Engineer: The target is the small ribosomal subunit protein bS16 from Planctomycetota: MVRLRFKRFGRTHKPFYRLCAIDQRAPRDGAAIEELGWYDPTQQDPEKQTSLDVERIRHWVGTGAQPSETVSDLLVREGVLDKKTRKLVKG

The starting design is a 69-residue minibinder: SEEDREIERLLREFREVERYMRRNGISTEELEEAFRLFLKTLRRSKKDAIYALRFIVNFFREELREREQ

Structure prediction before any mutation:
């Protein structure tokens, strides 16, 4: 099963989080199948705060990949998942 | 305000995560750095701060679950 999870990256003072598709059976700090974007909560500018490869994210979710709670929350905020159903917004 | 109440709730959850990590000998360095970043967002926007704090709490809870098998 594929999961979508954030991994923490960057320097100690400026960490950011990378959204990854990960094999559920892979080691915790093993390589991701695919990097799908990133989130930097320190940025004021929305264009610099979040970057998502929406097409690839829709592909993984559509094939049954399970977003973590943190990923699901971001995808709802960014309009990729429906707030109420937590399923892909049609489009 | 509702935003203030949500921040207080999330702070309680954050402290629970921190307490668990300390009790189990897990380094809180990354958690503490994430909290400092949250404080910067709080000065700018309560809405963004709520999102950032919820993200932090949930992210570290997920990390702890992965450690426990």
């Amino acid at each position: 099963m594929v999961r979508l999870r954030f991994k923490r990256f960057g320097r100690t003072h400026k960490p950011f989080y990378r959204l990854c598709a990960i094999d559920q059976r892979a080691p915790r700090d093993g390589a991701a199948i695919e990097e799908l974007g990133w989130y930097d909560p320190t940025q004021q500018d929305p264009e610099k705060q979040t970057s998502l490869d929406v097409e690839r994210i829709r592909h993984w979710v559509g094939t049954g990949a399970q977003p973590s709670e943190t990923v699901s929350d971001l995808l709802v905020r960014e309009g990729v998942l429906d707030k109420k159903t937590r399923k892909l917004v049609k489009g | 305000s509702e935003e203030d109440r949500e921040i207080e709730r999330l702070l309680r959850e954050f402290r629970e995560v921190e307490r668990y990590m300390r009790r189990n000998g897990i380094s809180t360095e990354e958690l503490e750095e994430a909290f400092r970043l949250f404080l910067k967002t709080l000065r700018r926007s309560k809405k963004d701060a709520i999102y950032a704090l919820r993200f932090i709490v949930n992210f570290f809870r997920e990390e702890l679950r992965e450690r426990e098998q």

Where do they meet?

Analyst: The binder's second and third helices cover a target surface that includes strand residues Phe6, Tyr17 and Tyr39, helix residues Thr70 and Leu74, and loop residues Pro15 and Thr42. The target's Arg5, Arg8 and Arg28 add positive charge. Every structure and binding outcome here is computed by a prediction model, not measured.

Engineer: Each design builds on the best so far, the parent sequence. On the binder's second helix, Ala34 grazes target Tyr17, while Arg44 meets target Gln44 and hydrogen-bonds to the backbone of Thr42. Is Ala34Tyr/Arg44Lys likely to hurt the interaction?

Analyst: Yes, it likely hurts a great deal. No reliable bound arrangement emerges. Tyrosine may be too bulky there, or lysine may lose the backbone bond, but the two effects can't be separated.

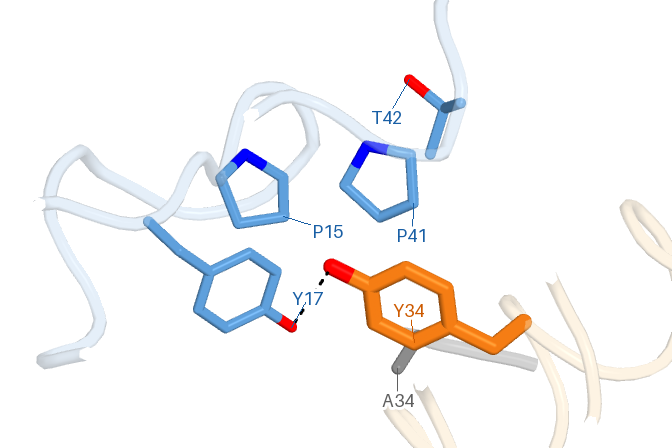
Ala34Tyr, with the old side chain gray, the new one orange, and target Pro15, Tyr17, Pro41 and Thr42 blue. Each close-up shows one of several predicted models, with close polar atoms joined by dashes; the text counts only contacts that most of the models share.

Engineer: On the binder's third helix, Phe59 rests against target Phe6, Arg8 and Tyr17. Weaker or stronger with Phe59Ala?

Analyst: Weaker, by prediction. Alanine reaches only Tyr17. Binder Phe60 and Glu63 pick up contacts with target Arg8, but these apparently don't replace the missing ring.

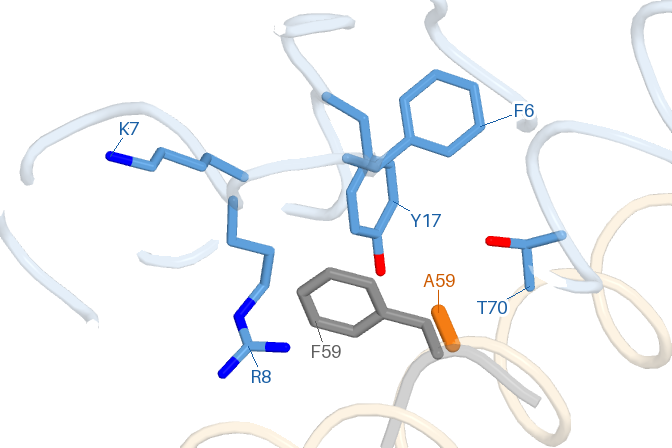
Phe59Ala beside target Phe6, Arg8 and Tyr17.

Engineer: Take the binder's Ala34 and Phe59 together, both next to target Tyr17. Does Ala34Asn/Phe59Trp leave binding unchanged?

Analyst: Yes, predicted binding is about the same, so the parent sequence stays. Asn34 touches target Pro15 and hydrogen-bonds to Tyr17. Trp59 lies against target Arg8 and Tyr17 and bonds to the backbone of Phe6. Polar links to target Asp73 and Arg28 disappear, so gains and losses may cancel.

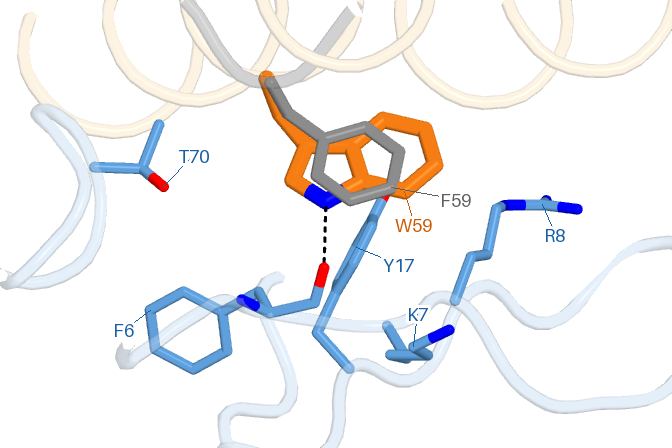
Phe59Trp beside target Phe6, Arg8 and Tyr17.

Engineer: Binder Phe55, on the third helix, sits among target Phe6, Tyr17, Tyr39 and Thr70. Could you tell me whether Phe55Met is likely to hurt?

Analyst: Yes, it likely hurts badly. The model can no longer place the binder with confidence. Methionine is hydrophobic but flexible, and this aromatic cluster probably needs a broad, rigid ring.

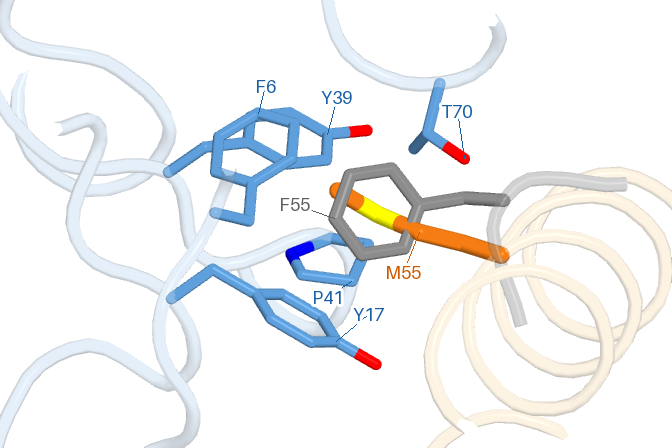
Phe55Met among target Phe6, Tyr17, Tyr39 and Thr70.

Engineer: Suppose the binder's Arg44, by target Thr42 and Gln44, changes along with that ring. Weaker or stronger with Arg44Lys/Phe55Met?

Analyst: Much weaker in the prediction, again without a dependable complex. Phe55Met does that alone, so this says little about the lysine except that it offers no rescue.

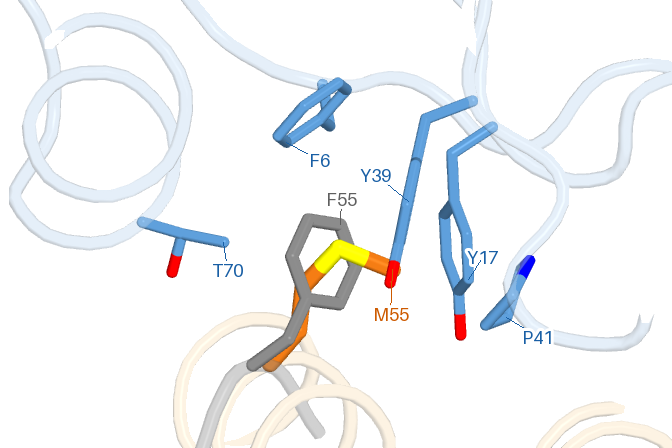
Phe55Met, from Arg44Lys/Phe55Met, with target Phe6, Tyr17, Tyr39 and Thr70.

Engineer: Binder Tyr51, also on the third helix, contacts target Tyr39, Leu74 and Arg77. Does Tyr51Phe leave binding unchanged?

Analyst: No, predicted binding goes up sharply. Phe51 keeps those neighbours and adds target Asp73. Binder Asp48 gains a hydrogen bond to target Gln49, and binder Asn58 moves its bond from target Asp73 to Glu69. Burying a hydroxyl without a good partner is costly, so removing it may let the ring settle better. This becomes the parent sequence.

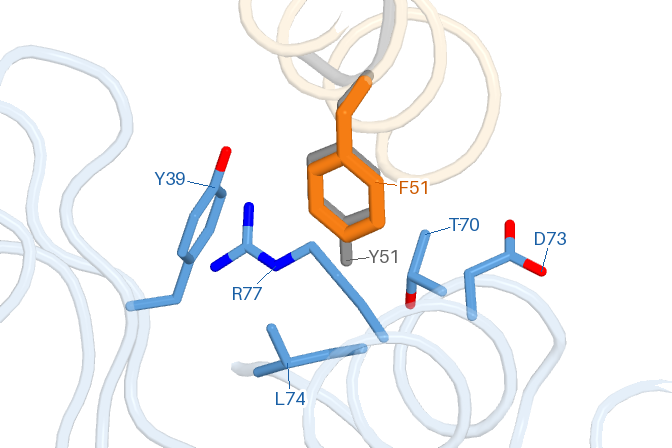
Tyr51Phe among target Tyr39, Asp73, Leu74 and Arg77.

Engineer: Binder Arg36 only brushes target His13, and binder Arg67 sits near the like-charged target Arg28. Is Arg36Glu/Arg67Lys likely to hurt?

Analyst: Yes, a large loss is expected. Glu36 still hardly reaches His13, while Lys67 now lies against Arg28 with the repulsion unresolved. That may contribute, but the contacts don't clearly explain so large a drop.

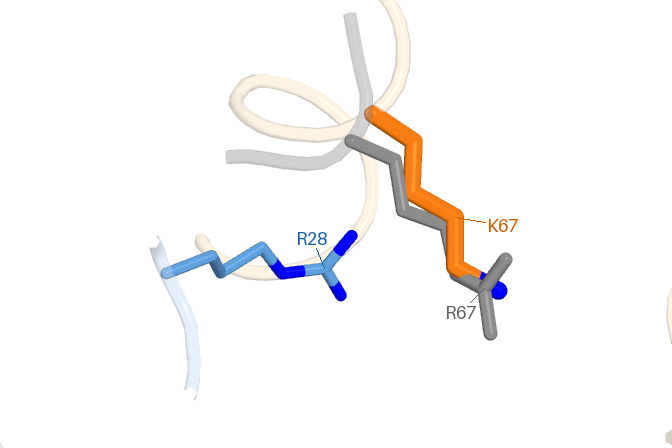
Arg67Lys beside target Arg28.

Engineer: Binder Phe51 now touches target Tyr39, Asp73, Leu74 and Arg77. Weaker or stronger with Phe51Asn?

Analyst: Far weaker, as modelled. Asparagine keeps just a glancing contact with Arg77. A small polar amide probably can't cover the surface that either aromatic ring covers.

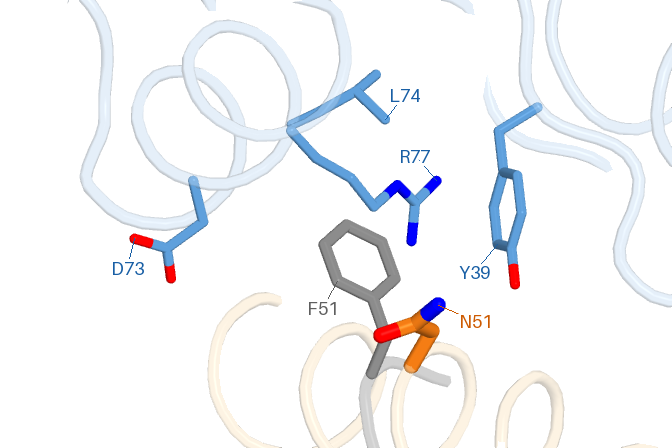
Phe51Asn among target Tyr39, Asp73, Leu74 and Arg77.

Engineer: Back to binder Phe59, against target Phe6, Arg8 and Tyr17. Does Phe59Pro leave binding unchanged?

Analyst: No, predicted binding falls steeply, and the binder has no trustworthy placement. Proline removes the ring and lacks the backbone hydrogen-bond donor a helix relies on, so it may also distort the third helix.

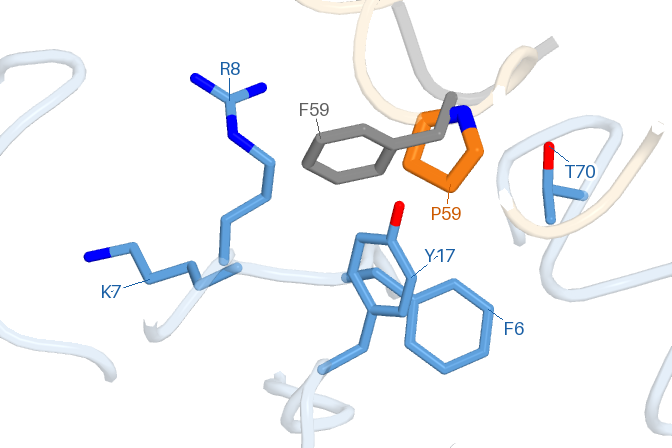
Phe59Pro beside target Phe6, Arg8 and Tyr17.

Engineer: In the parent sequence, Glu33 forms a salt bridge with target Arg8, and Glu66 leans on target Arg5 and Arg28. Would Glu33Leu/Glu66Asp hurt the interaction?

Analyst: Yes, it likely hurts severely. Leu33 touches target His13 and gives up the bridge, while Asp66 pairs with Arg5 and still meets Arg28. Losing an acid near Arg8 is a plausible cause, though neither mutation is seen alone.

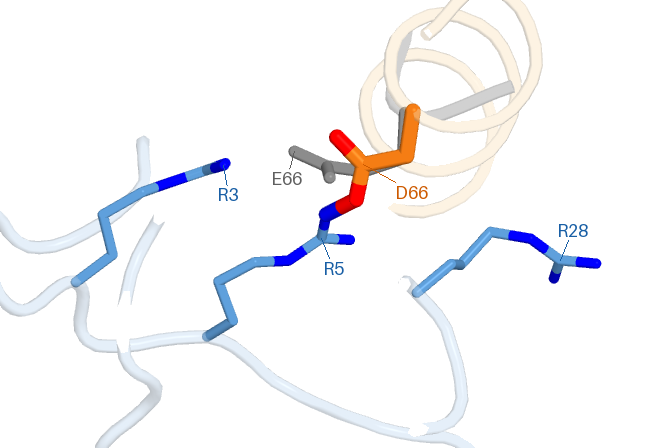
Glu66Asp near target Arg3, Arg5 and Arg28.

Engineer: Consider another ring at binder position 59, where phenylalanine meets target Phe6, Arg8 and Tyr17. Weaker or stronger with Phe59His?

Analyst: Much weaker, the model predicts. Histidine retains Phe6 and Tyr17 but loses Arg8. Since tryptophan is tolerated alongside Ala34Asn, the position seems to need a larger, more hydrophobic ring than histidine's.

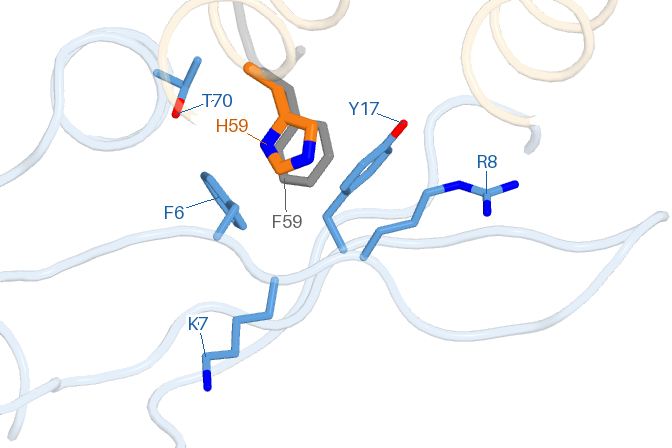
Phe59His beside target Phe6, Arg8 and Tyr17.

Engineer: On the binder's second helix, Glu33 pairs with target Arg8, and Arg43 skims target Gln44. Does Glu33Tyr/Arg43Phe leave binding unchanged?

Analyst: No, computed binding drops a long way. Tyr33 contacts target Thr12, His13 and Pro15 and bonds to the His13 backbone, while Phe43 finds no lasting partner. Both designs that remove the Glu33 charge fare poorly, which suggests the salt bridge matters, but each carries a second mutation.

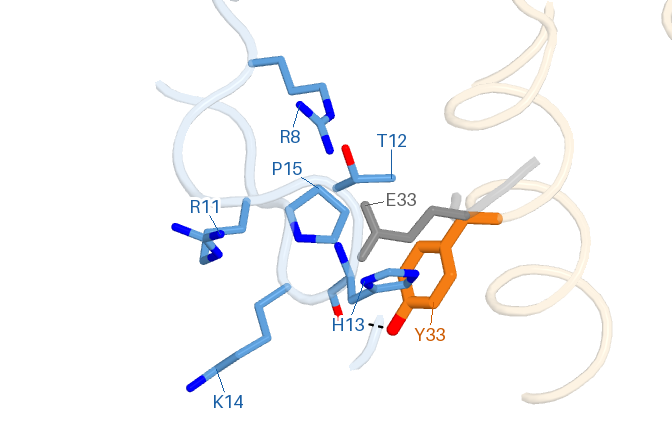
Glu33Tyr near target Arg8, Thr12, His13 and Pro15.

Engineer: Binder Ala52, on the third helix, just reaches target Tyr39 and Pro41. Is Ala52Val likely to hurt?

Analyst: No, the predicted interaction stays about the same, and the mutation isn't kept. Valine touches both just as lightly, perhaps because it is too short to close the gap.

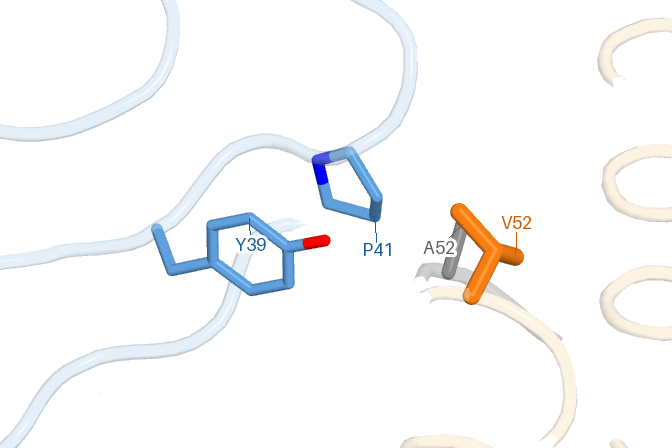
Ala52Val beside target Tyr39 and Pro41.

Engineer: Binder Glu62 hydrogen-bonds to target Ser68 and Thr70, and to the backbone of Glu69 and Thr70. Weaker or stronger with Glu62Val?

Analyst: Far weaker, by prediction. Only a faint contact with Ser68 remains. A carboxylate suits the hydroxyls and free backbone amides at the start of a helix, and valine's side chain can accept no hydrogen bonds, so an anchor is probably lost.

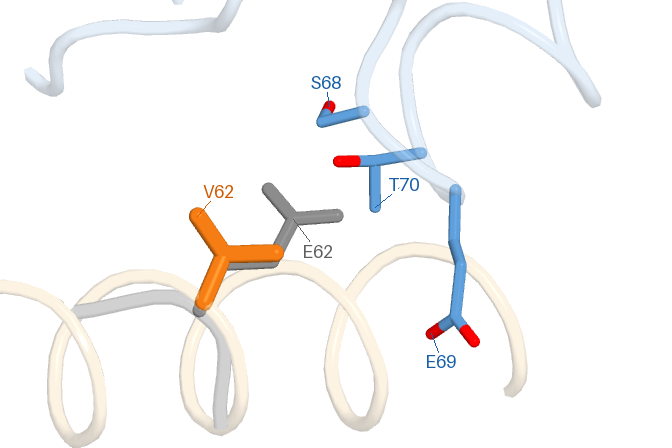
Glu62Val beside target Ser68, Glu69 and Thr70.

Engineer: Binder Ala34 lightly touches target Arg8 and Tyr17, as binder Ala52 does target Tyr39 and Pro41. Does Ala34Asp/Ala52Leu leave binding unchanged?

Analyst: No, predicted binding goes up. Asp34 forms a salt bridge with Arg8 and a hydrogen bond to Tyr17, and Leu52 settles against Pro41. Binder Leu37 shifts from target Pro15 to Pro41 and Thr42. Charge pairing, added nonpolar contact or both could account for the gain. Both mutations join Tyr51Phe in the parent sequence.

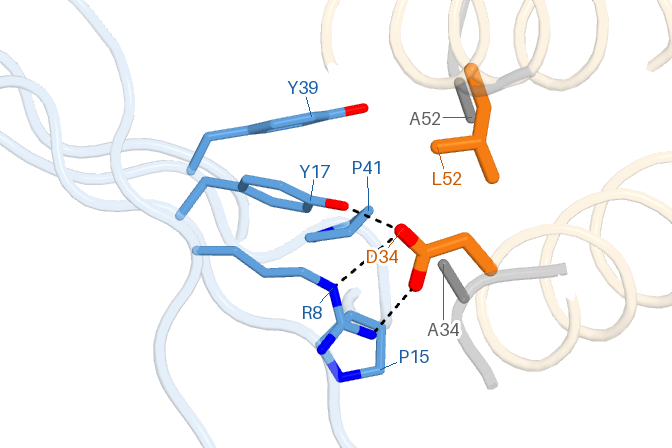
Ala34Asp/Ala52Leu with target Arg8, Pro15, Tyr17, Tyr39 and Pro41.

Engineer: With binder Leu37 on target Pro41 and Thr42, could you say whether Leu37Val is likely to hurt?

Analyst: No, the modelled interaction is about the same, so leucine stays. Valine holds both contacts and adds target Pro15. These loops seem to accept either aliphatic side chain.

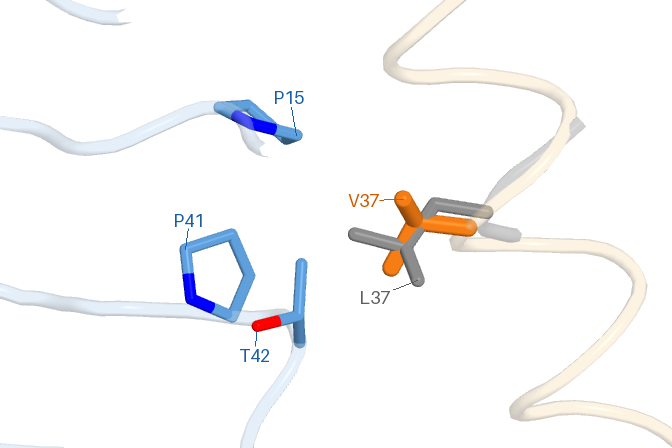
Leu37Val among target Pro15, Pro41 and Thr42.

Engineer: Binder Asp48, on the third helix, has no consistent target contact in this parent sequence. Weaker or stronger with Asp48Gln?

Analyst: Neither, in the prediction, and it isn't carried forward. Glutamine only grazes target Gln44 and Gln49, probably too loosely to matter.

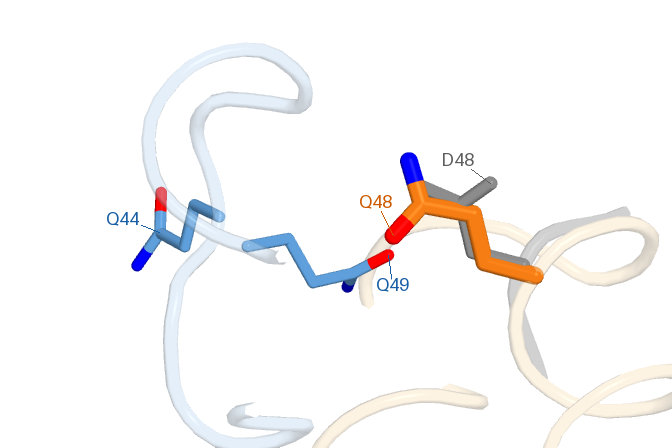
Asp48Gln near target Gln44 and Gln49.

Engineer: Which design is best overall?

Analyst: The one carrying Ala34Asp/Tyr51Phe/Ala52Leu. It is predicted to be far better than the start, with a confidently modelled interface. Its sequence is: SEEDREIERLLREFREVERYMRRNGISTEELEEDFRLFLKTLRRSKKDAIFLLRFIVNFFREELREREQ

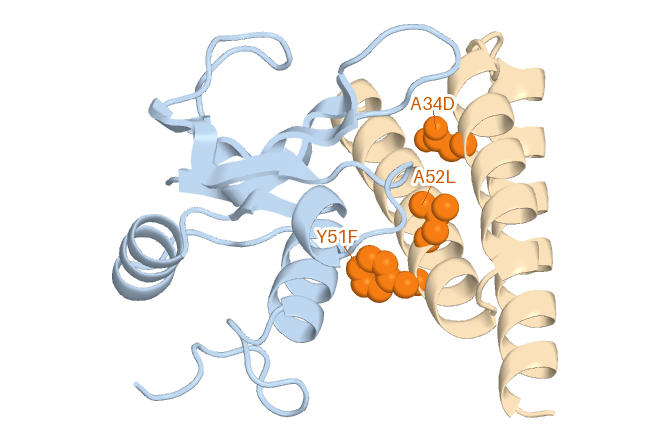
The final complex, with the target pale blue, the binder pale orange, and the side chains changed by Ala34Asp/Tyr51Phe/Ala52Leu as orange spheres.

Engineer: So what does this target want from a binder?

Analyst: The predictions favor a row of phenylalanines on the binder's third helix: Phe51 against target Tyr39 and Leu74, Phe55 among target Phe6, Tyr17 and Tyr39, and Phe59 against target Phe6, Arg8 and Tyr17. Tryptophan may also fit at 59.

Around that core they favor acids. Binder Glu62 holds the target's Ser68 to Thr70 segment, binder Glu30, Glu33 and Asp34 pair with target Arg8, and binder Glu63 pairs with target Arg5. Aliphatic side chains suit target Pro41, with leucine or valine at binder position 37 and leucine at 52, though the benefit of Leu52 can't be separated from that of Asp34. Binder position 48 takes aspartate or glutamine about equally well.

The predictions argue against tyrosine or asparagine at binder position 51, methionine at 55, alanine, histidine or proline at 59, and valine at 62. Less certainly, because the evidence comes from paired mutations, they also discourage a bulky ring at 34 and giving up the acid at 33.